# Minibinder design against a Streptomycetaceae DUF4265 protein

A tryptophan, flanked on its strand by a phenylalanine and a glutamate, marks this site on a DUF4265 domain-containing protein from Streptomycetaceae. Neighbouring strands and loops complete the surface. All structures here are predictions, and every verdict on binding is calculated from them rather than measured.

Target sequence, possibly one domain of the protein: MIEFIVHDDPVGRAQSNYIAHADLAPFGLDGQKEQLWLKPLDDETFSIACIPFRTYGLAFGDQVVLSDADEVAEVVALSSHRVLRLLFVLGLAPAQLNGAVDRIKNEIGTAGLLSEWSGDRHVAVDIPPDTDASRLFSIMEREVTEGRAFWEWADAMPFSARR

Starting binder, 63 residues: MRLSPRRRRKLQEILDELVIQAHFKGEPSTEEEIRDILEKEGFGDLTEEEAEEFVDELERRLQ

The two are predicted to dock like this:
Amino acid sequence: MIEFIVHDDPVGRAQSNYIAHADLAPFGLDGQKEQLWLKPLDDETFSIACIPFRTYGLAFGDQVVLSDADEVAEVVALSSHRVLRLLFVLGLAPAQLNGAVDRIKNEIGTAGLLSEWSGDRHVAVDIPPDTDASRLFSIMEREVTEGRAFWEWADAMPFSARR
Amino acid sequence: MRLSPRRRRKLQEILDELVIQAHFKGEPSTEEEIRDILEKEGFGDLTEEEAEEFVDELERRLQ
């Protein structure tokens, strides 16, 4: 059946959010969709109101249009924000994981950046245009070097809708 | 075969996580790494056939 990746506490929560989905099959996750919070802009366009966890090629504030099935069909305007993701590896001892998560949370907070967590091991961070995120990168690179995590830009692949 | 529905669901979750991890990492985990993860996640009791099926399914998902 279809499994949904959801945003429990989207950074763009408002009274008038619209809920849509992104099919994750184009990114190797058949049978999964990401539930996305949107903000209506006009009759046909919406902006992304969450920080996507698993969809590639979408960022907070990007403007999109939907298919008849309420799935993101196309990006029509870029916000120029990026999404930086970090995933802690499976099998870490709890003390290692908790310590590493605390270091990442502390730096995100110090940098004043918005973020969303999908479970205990996966964070998506909003990077506004012209942001100096070098300190966050440095801490994340340390986690990768120590074998506790991997990181990626969400624009490592362009957005694609299933056709 | 002998896996309960709950354990089968957990195993599927690990499979999904390893697909996502391969995307982050930029390459798939080795079979040795996958088997180590399965043991650490409480699936050290899988038969050789079950472990091979898991690895094969992961490879199919990453094509």

The binder meets the target mainly through its first helix, with Phe24 against target Trp151. All mutations are in the binder. Each variant is built from and compared with the current lead, initially the starting design.

## p.Asp16Tyr

Predicted affinity is higher with p.Asp16Tyr, which becomes the current lead. Asp16, in the first helix, hydrogen-bonds to target Gln32 but sits near the like charge of Glu3. Tyrosine rests against target Leu29 and Gln32 and hydrogen-bonds to the Asp30 backbone, while binder Arg61 engages the same loop. Charge relief and added packing probably both help.

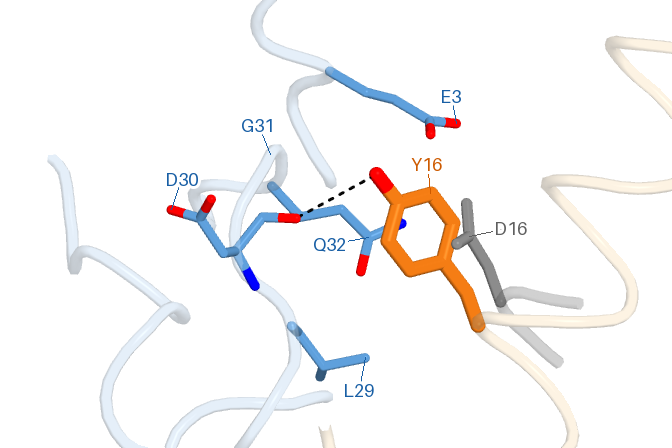
Position 16 in p.Asp16Tyr, with the old side chain gray, the new one orange, and target Glu3, Leu29, Asp30 and Gln32 blue. Each close-up shows one of several predicted models, with close polar atoms joined by dashes; the text follows the consensus of the predictions, so the two can differ.

## p.Glu17Asp

The mutation p.Glu17Asp lowers predicted affinity and is not kept. Both acids touch target Leu90 and form a salt bridge with Arg121. Aspartate is shorter and less favorable in helices, but the contacts themselves do not explain the drop.

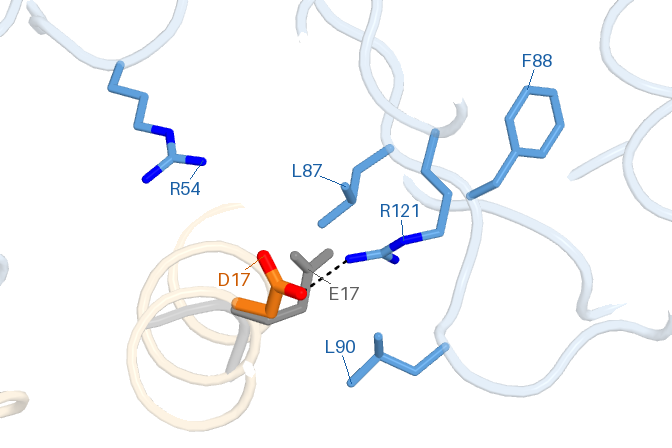
Position 17 in p.Glu17Asp, with target Leu90 and Arg121.

## p.Phe24Tyr

With p.Phe24Tyr, predicted affinity is much lower. Phe24 lies against target Arg85, Leu86, Leu87, His122 and the Phe150–Glu152 stretch. Tyrosine hydrogen-bonds to His122 but loses Arg85 and Leu86, suggesting that the pocket accommodates the extra hydroxyl poorly.

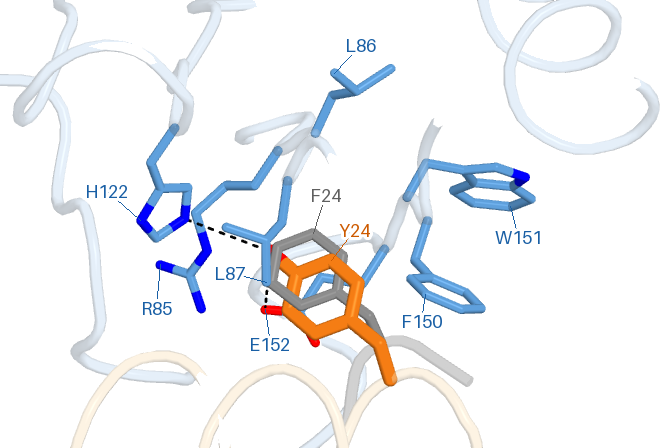
The p.Phe24Tyr mutation among target Arg85, Leu87, His122 and Trp151.

## p.Tyr16Asn + p.Ile20Tyr

The pair p.Tyr16Asn + p.Ile20Tyr gives far lower predicted affinity. Asn16 leaves the target's Leu29–Gln32 segment to hydrogen-bond with Glu3. One helical turn along, Tyr20 keeps isoleucine's contacts with target Leu29 and Arg54, reaches Leu87, and hydrogen-bonds to His122 and the Phe53 backbone. Binder Val19 loses its loop contacts. Either mutation could be responsible.

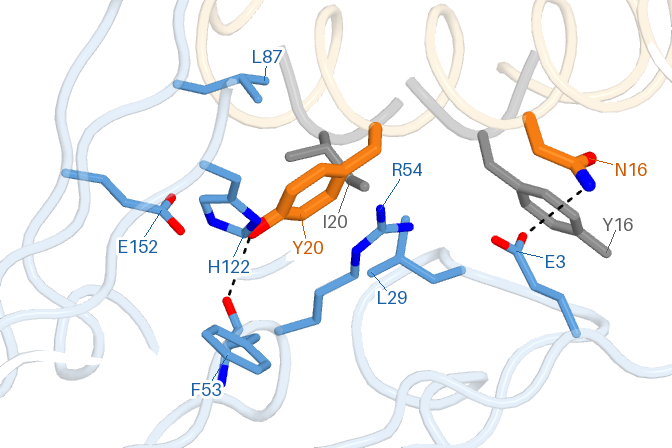
Both sites of p.Tyr16Asn + p.Ile20Tyr, with target Glu3, Leu29, Phe53, Arg54 and His122.

## p.Val19Arg

Predicted affinity is far lower for p.Val19Arg, and the binder cannot be placed reliably. Val19 fits against target Gly28 and Leu29, a nonpolar patch that probably ill suits a long, charged side chain.

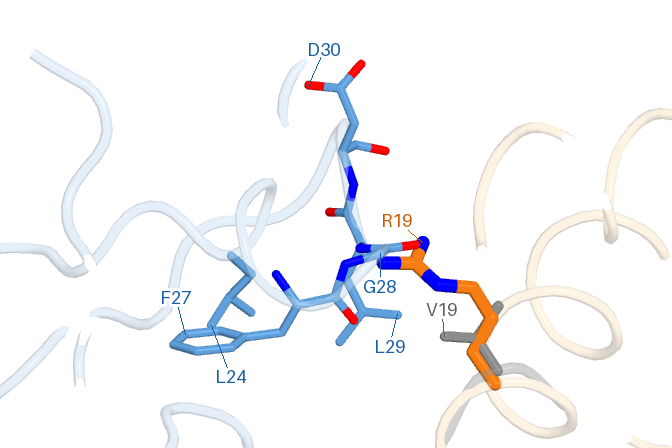
The p.Val19Arg variant laid onto the earlier design's pose, beside target Gly28 and Leu29.

## p.Lys25Ala

Trimming the side chain in p.Lys25Ala yields lower predicted affinity. Alanine, like lysine, touches target Phe150. Further away, binder Tyr16 loses target Leu29 and Asp30, and binder Val19 loses Gly28, so a shift of the helix may be the cause.

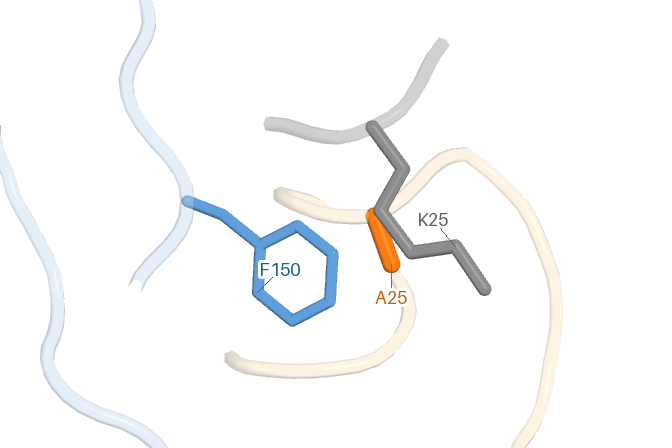
Position 25 in p.Lys25Ala, beside target Phe150.

## p.Ile20Trp

For p.Ile20Trp, predicted affinity is much lower, with no dependable binding arrangement. Isoleucine sits between target Leu29 and Arg54, where a rigid indole ring is plausibly too bulky.

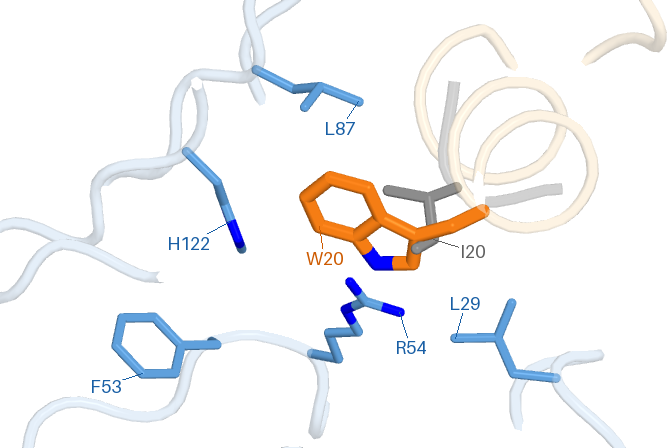
The p.Ile20Trp mutation with target Leu29, Arg54, Leu87 and His122.

## p.Ile14Arg + p.Phe24Tyr

Combining p.Ile14Arg + p.Phe24Tyr makes predicted affinity far lower and leaves the binder's placement uncertain. Ile14 only grazes target Leu90, whereas Phe24 occupies the pocket by Trp151. Tyr24 is already costly alone, so the arginine's share is unclear.

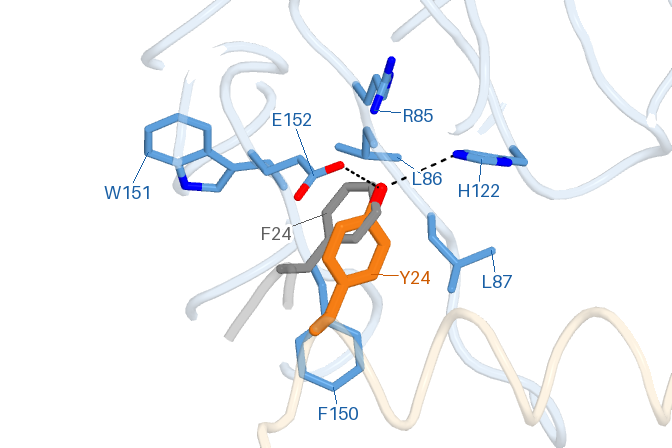
The p.Phe24Tyr mutation of this pair, with target Arg85, Leu87, His122 and Trp151.

## p.Val19Thr

The similarly sized replacement p.Val19Thr has much lower predicted affinity. Threonine keeps target Leu29 but loses Gly28, and binder Tyr16 slips from Leu29 and Asp30. Swapping a methyl for a hydroxyl costs heavily, which, alongside the arginine result, suggests a need for nonpolar character.

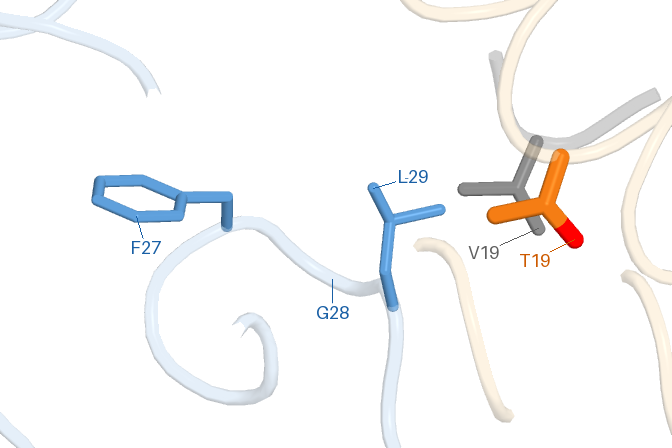
Position 19 in p.Val19Thr, facing target Phe27, Gly28 and Leu29.

## p.Arg61His

Predicted affinity comes out lower with p.Arg61His. From the binder's third helix, arginine hydrogen-bonds to the backbone of target Gly28 and Asp30. The shorter histidine scarcely reaches them, and binder Tyr16 and Val19 also lose loop contacts. Arginine may help hold this side of the interface together.

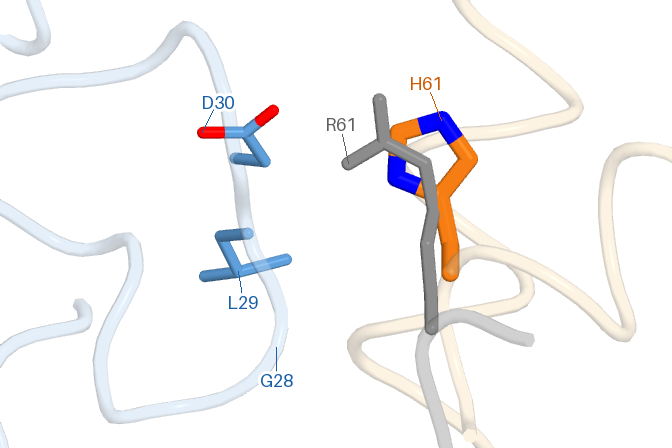
The p.Arg61His mutation near target Gly28, Leu29 and Asp30.

## p.Ile20Leu

The isomer swap p.Ile20Leu brings higher predicted affinity and becomes the current lead. Leucine keeps target Arg54 and trades Leu29 for Leu87. Binder Glu17 adds a salt bridge to target Arg54, and binder Tyr16 reaches Gly31, although binder Glu13 approaches the like-charged target Glu3. Branching further from the backbone seems to improve the fit without an aromatic ring's bulk.

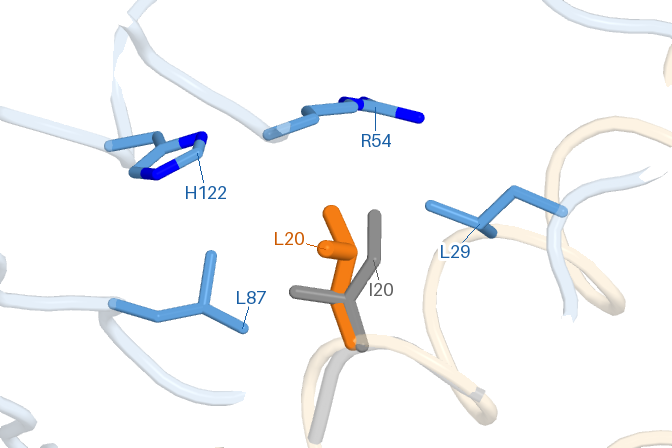
Position 20 in p.Ile20Leu, among target Leu29, Arg54, Leu87 and His122.

## p.Ile14Val + p.Leu18Tyr

Together, p.Ile14Val + p.Leu18Tyr give much lower predicted affinity. Both original first-helix residues merely brush target Leu90. Val14 has no stable contact, Tyr18 leans on Leu90, and binder His23 loses target Met157. These modest changes neither explain so large a drop nor single out one mutation.

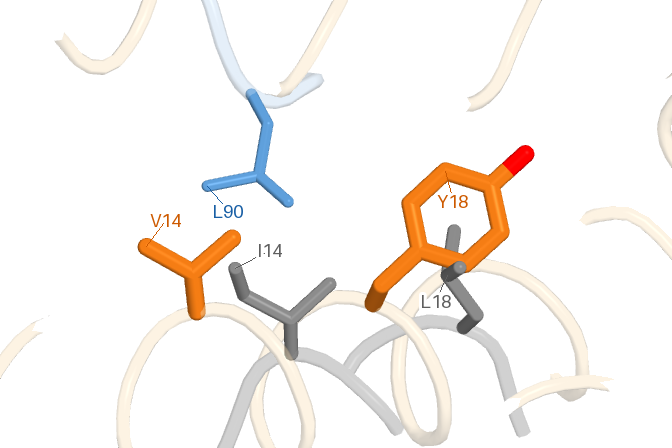
The p.Ile14Val + p.Leu18Tyr pair beside target Leu90.

## p.Glu17Gly

With p.Glu17Gly, predicted affinity is lower. The salt bridges to target Arg54 and Arg121 disappear, leaving a faint touch on Leu90, and binder Tyr16 loses target Leu29 and Asp30. The missing charge and glycine's tendency to loosen helices could both contribute.

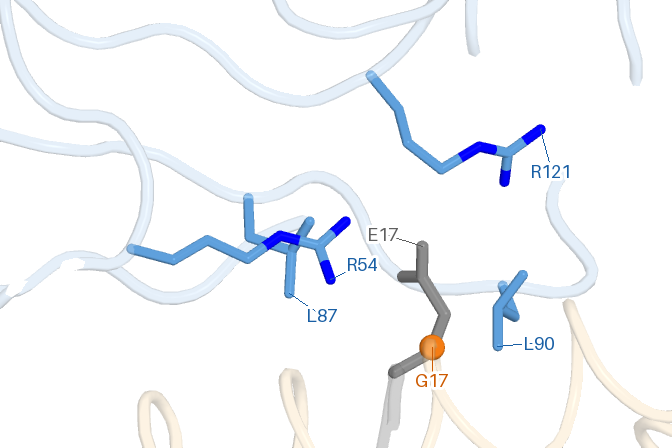
Position 17 in p.Glu17Gly, with target Arg54, Leu90 and Arg121.

## p.Glu17Asp + p.Phe24Met

Predicted affinity is higher for p.Glu17Asp + p.Phe24Met, and both mutations enter the current lead. Asp17 keeps the salt bridge to target Arg121, gives up Arg54 and touches Leu90, as binder Ile14 now does. Met24 retains target Leu87 and Phe150–Glu152 but loses Arg85, Leu86 and His122.

Flexible, nonpolar methionine may settle into the pocket more comfortably. Since Tyr24 also loses Arg85 and Leu86, those contacts alone cannot decide the outcome. Methionine is never tested alone, and the earlier Asp17 variant lacks Leu20, so the gain belongs to the pair.

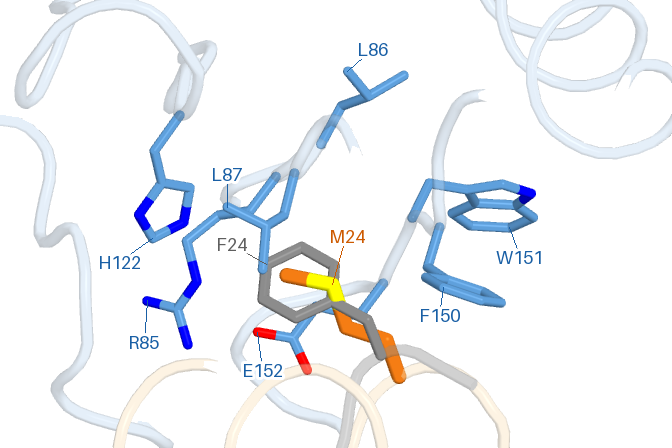
The p.Phe24Met mutation of this pair, with target Leu87, Phe150, Trp151 and Glu152.

## p.Glu41Lys

The charge reversal p.Glu41Lys lowers predicted affinity. In the binder's second helix, glutamate skims target Leu90 and Gly91, and lysine only Gly91. Binder Ile14 also loses Leu90. Such marginal contacts offer no clear explanation.

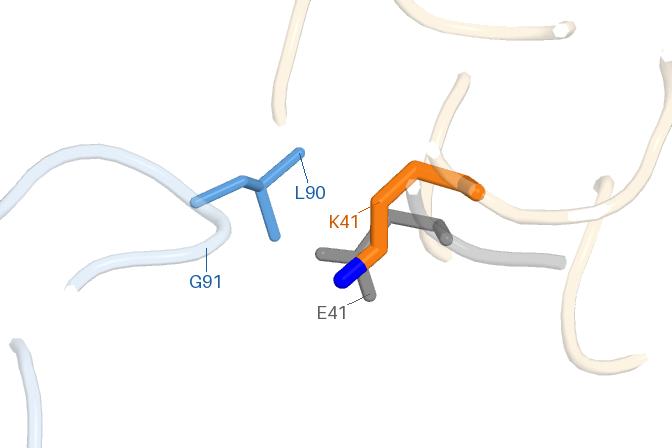
Position 41 in p.Glu41Lys, near target Leu90 and Gly91.

## p.Leu20Met + p.His23Asp

For p.Leu20Met + p.His23Asp, predicted affinity is far lower and no trustworthy complex emerges. In the current lead, Leu20 meets target Arg54 and Leu87, while His23 hydrogen-bonds to the target's Phe27 backbone and lies against Tyr56 and Met157. Aspartate probably suits those hydrophobic neighbours poorly, but the mutations are not tested separately.

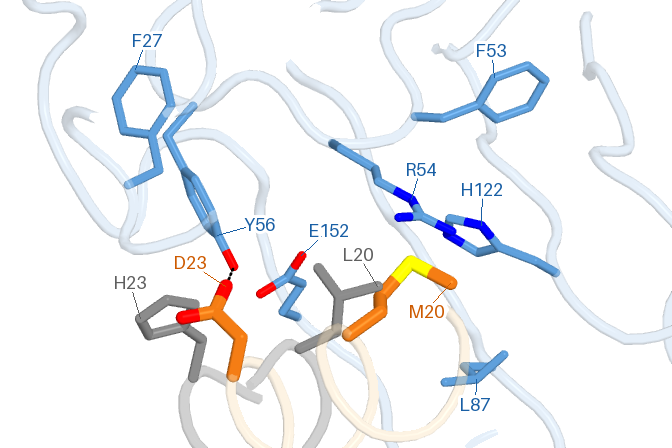
Both sites of p.Leu20Met + p.His23Asp, with target Phe27, Arg54, Tyr56 and Leu87.

## p.Tyr16Thr

Lower predicted affinity follows p.Tyr16Thr. Threonine hydrogen-bonds to target Gln32 but gives up Leu29 and Asp30. Binder Arg61 also loses its bond to Asp30, and binder Leu20 leaves target Arg54. Being uncharged is apparently not enough at position 16.

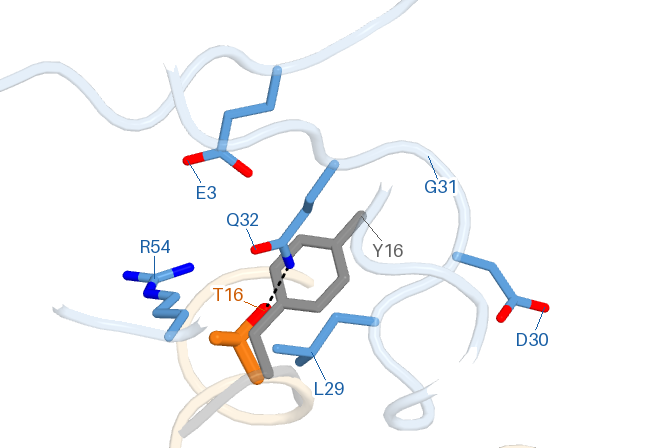
The p.Tyr16Thr mutation with target Leu29, Asp30 and Gln32.

## p.Met24Val + p.Arg61Gln

The variant p.Met24Val + p.Arg61Gln has much lower predicted affinity. Valine keeps target Phe150–Glu152 but misses Leu87. Glutamine loses arginine's backbone hydrogen bonds to target Gly28 and Asp30, and binder Tyr16 loses Leu29 and Asp30. Both replacements may be too short, though their effects cannot be separated.

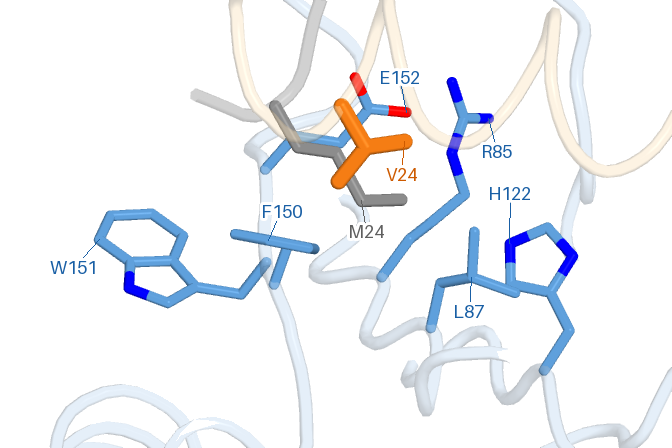
The p.Met24Val mutation of this pair, with target Leu87, Phe150, Trp151 and Glu152.

## p.Tyr16Gln

Predicted affinity is far lower with p.Tyr16Gln. Like asparagine, glutamine abandons target Leu29, Asp30 and Gln32 for a hydrogen bond to Glu3, and binder Val19 loses target Gly28. That bond appears a poor substitute for the ring's hold on the loop.

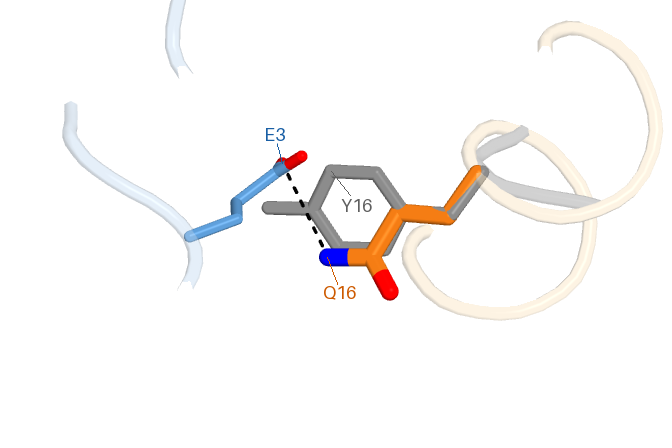
The old binder laid onto the pose of p.Tyr16Gln, with target Glu3.

## Final design

The best design carries p.Asp16Tyr + p.Glu17Asp + p.Ile20Leu + p.Phe24Met. Its predicted affinity is much higher than the starting binder's, and its interface is modelled with confidence.

Final sequence: MRLSPRRRRKLQEILYDLVLQAHMKGEPSTEEEIRDILEKEGFGDLTEEEAEEFVDELERRLQ

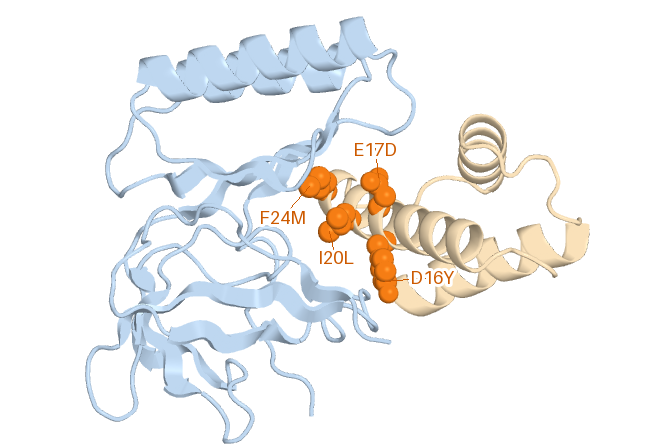
The whole final complex, with the target pale blue, the binder pale orange and side chains that differ from the start as orange spheres.

## What the target wants

The predictions favor a helix that holds the target's Gly28–Gln32 segment while reaching across to Leu87 and Trp151. On the loop side, they favor tyrosine at binder position 16, nonpolar valine at 19 and the long reach of arginine at 61. Many variants with lower predicted affinity lose Tyr16's contacts with target Leu29 and Asp30, even when mutated elsewhere.

Leucine is preferred at binder position 20. Position 24 suits a sizeable nonpolar side chain, with methionine favored in combination with Asp17. Position 17 suits an acid facing target Arg121. Binder Lys25 and Glu41 are worth keeping, as is His23, although it is only changed in a pair.

The predictions disfavor acidic or smaller polar residues at binder position 16, glycine at 17, polar or charged residues at 19, bulky rings at 20 and tyrosine at 24. New hydrogen bonds to target Glu3 or His122 do not rescue the variants that make them.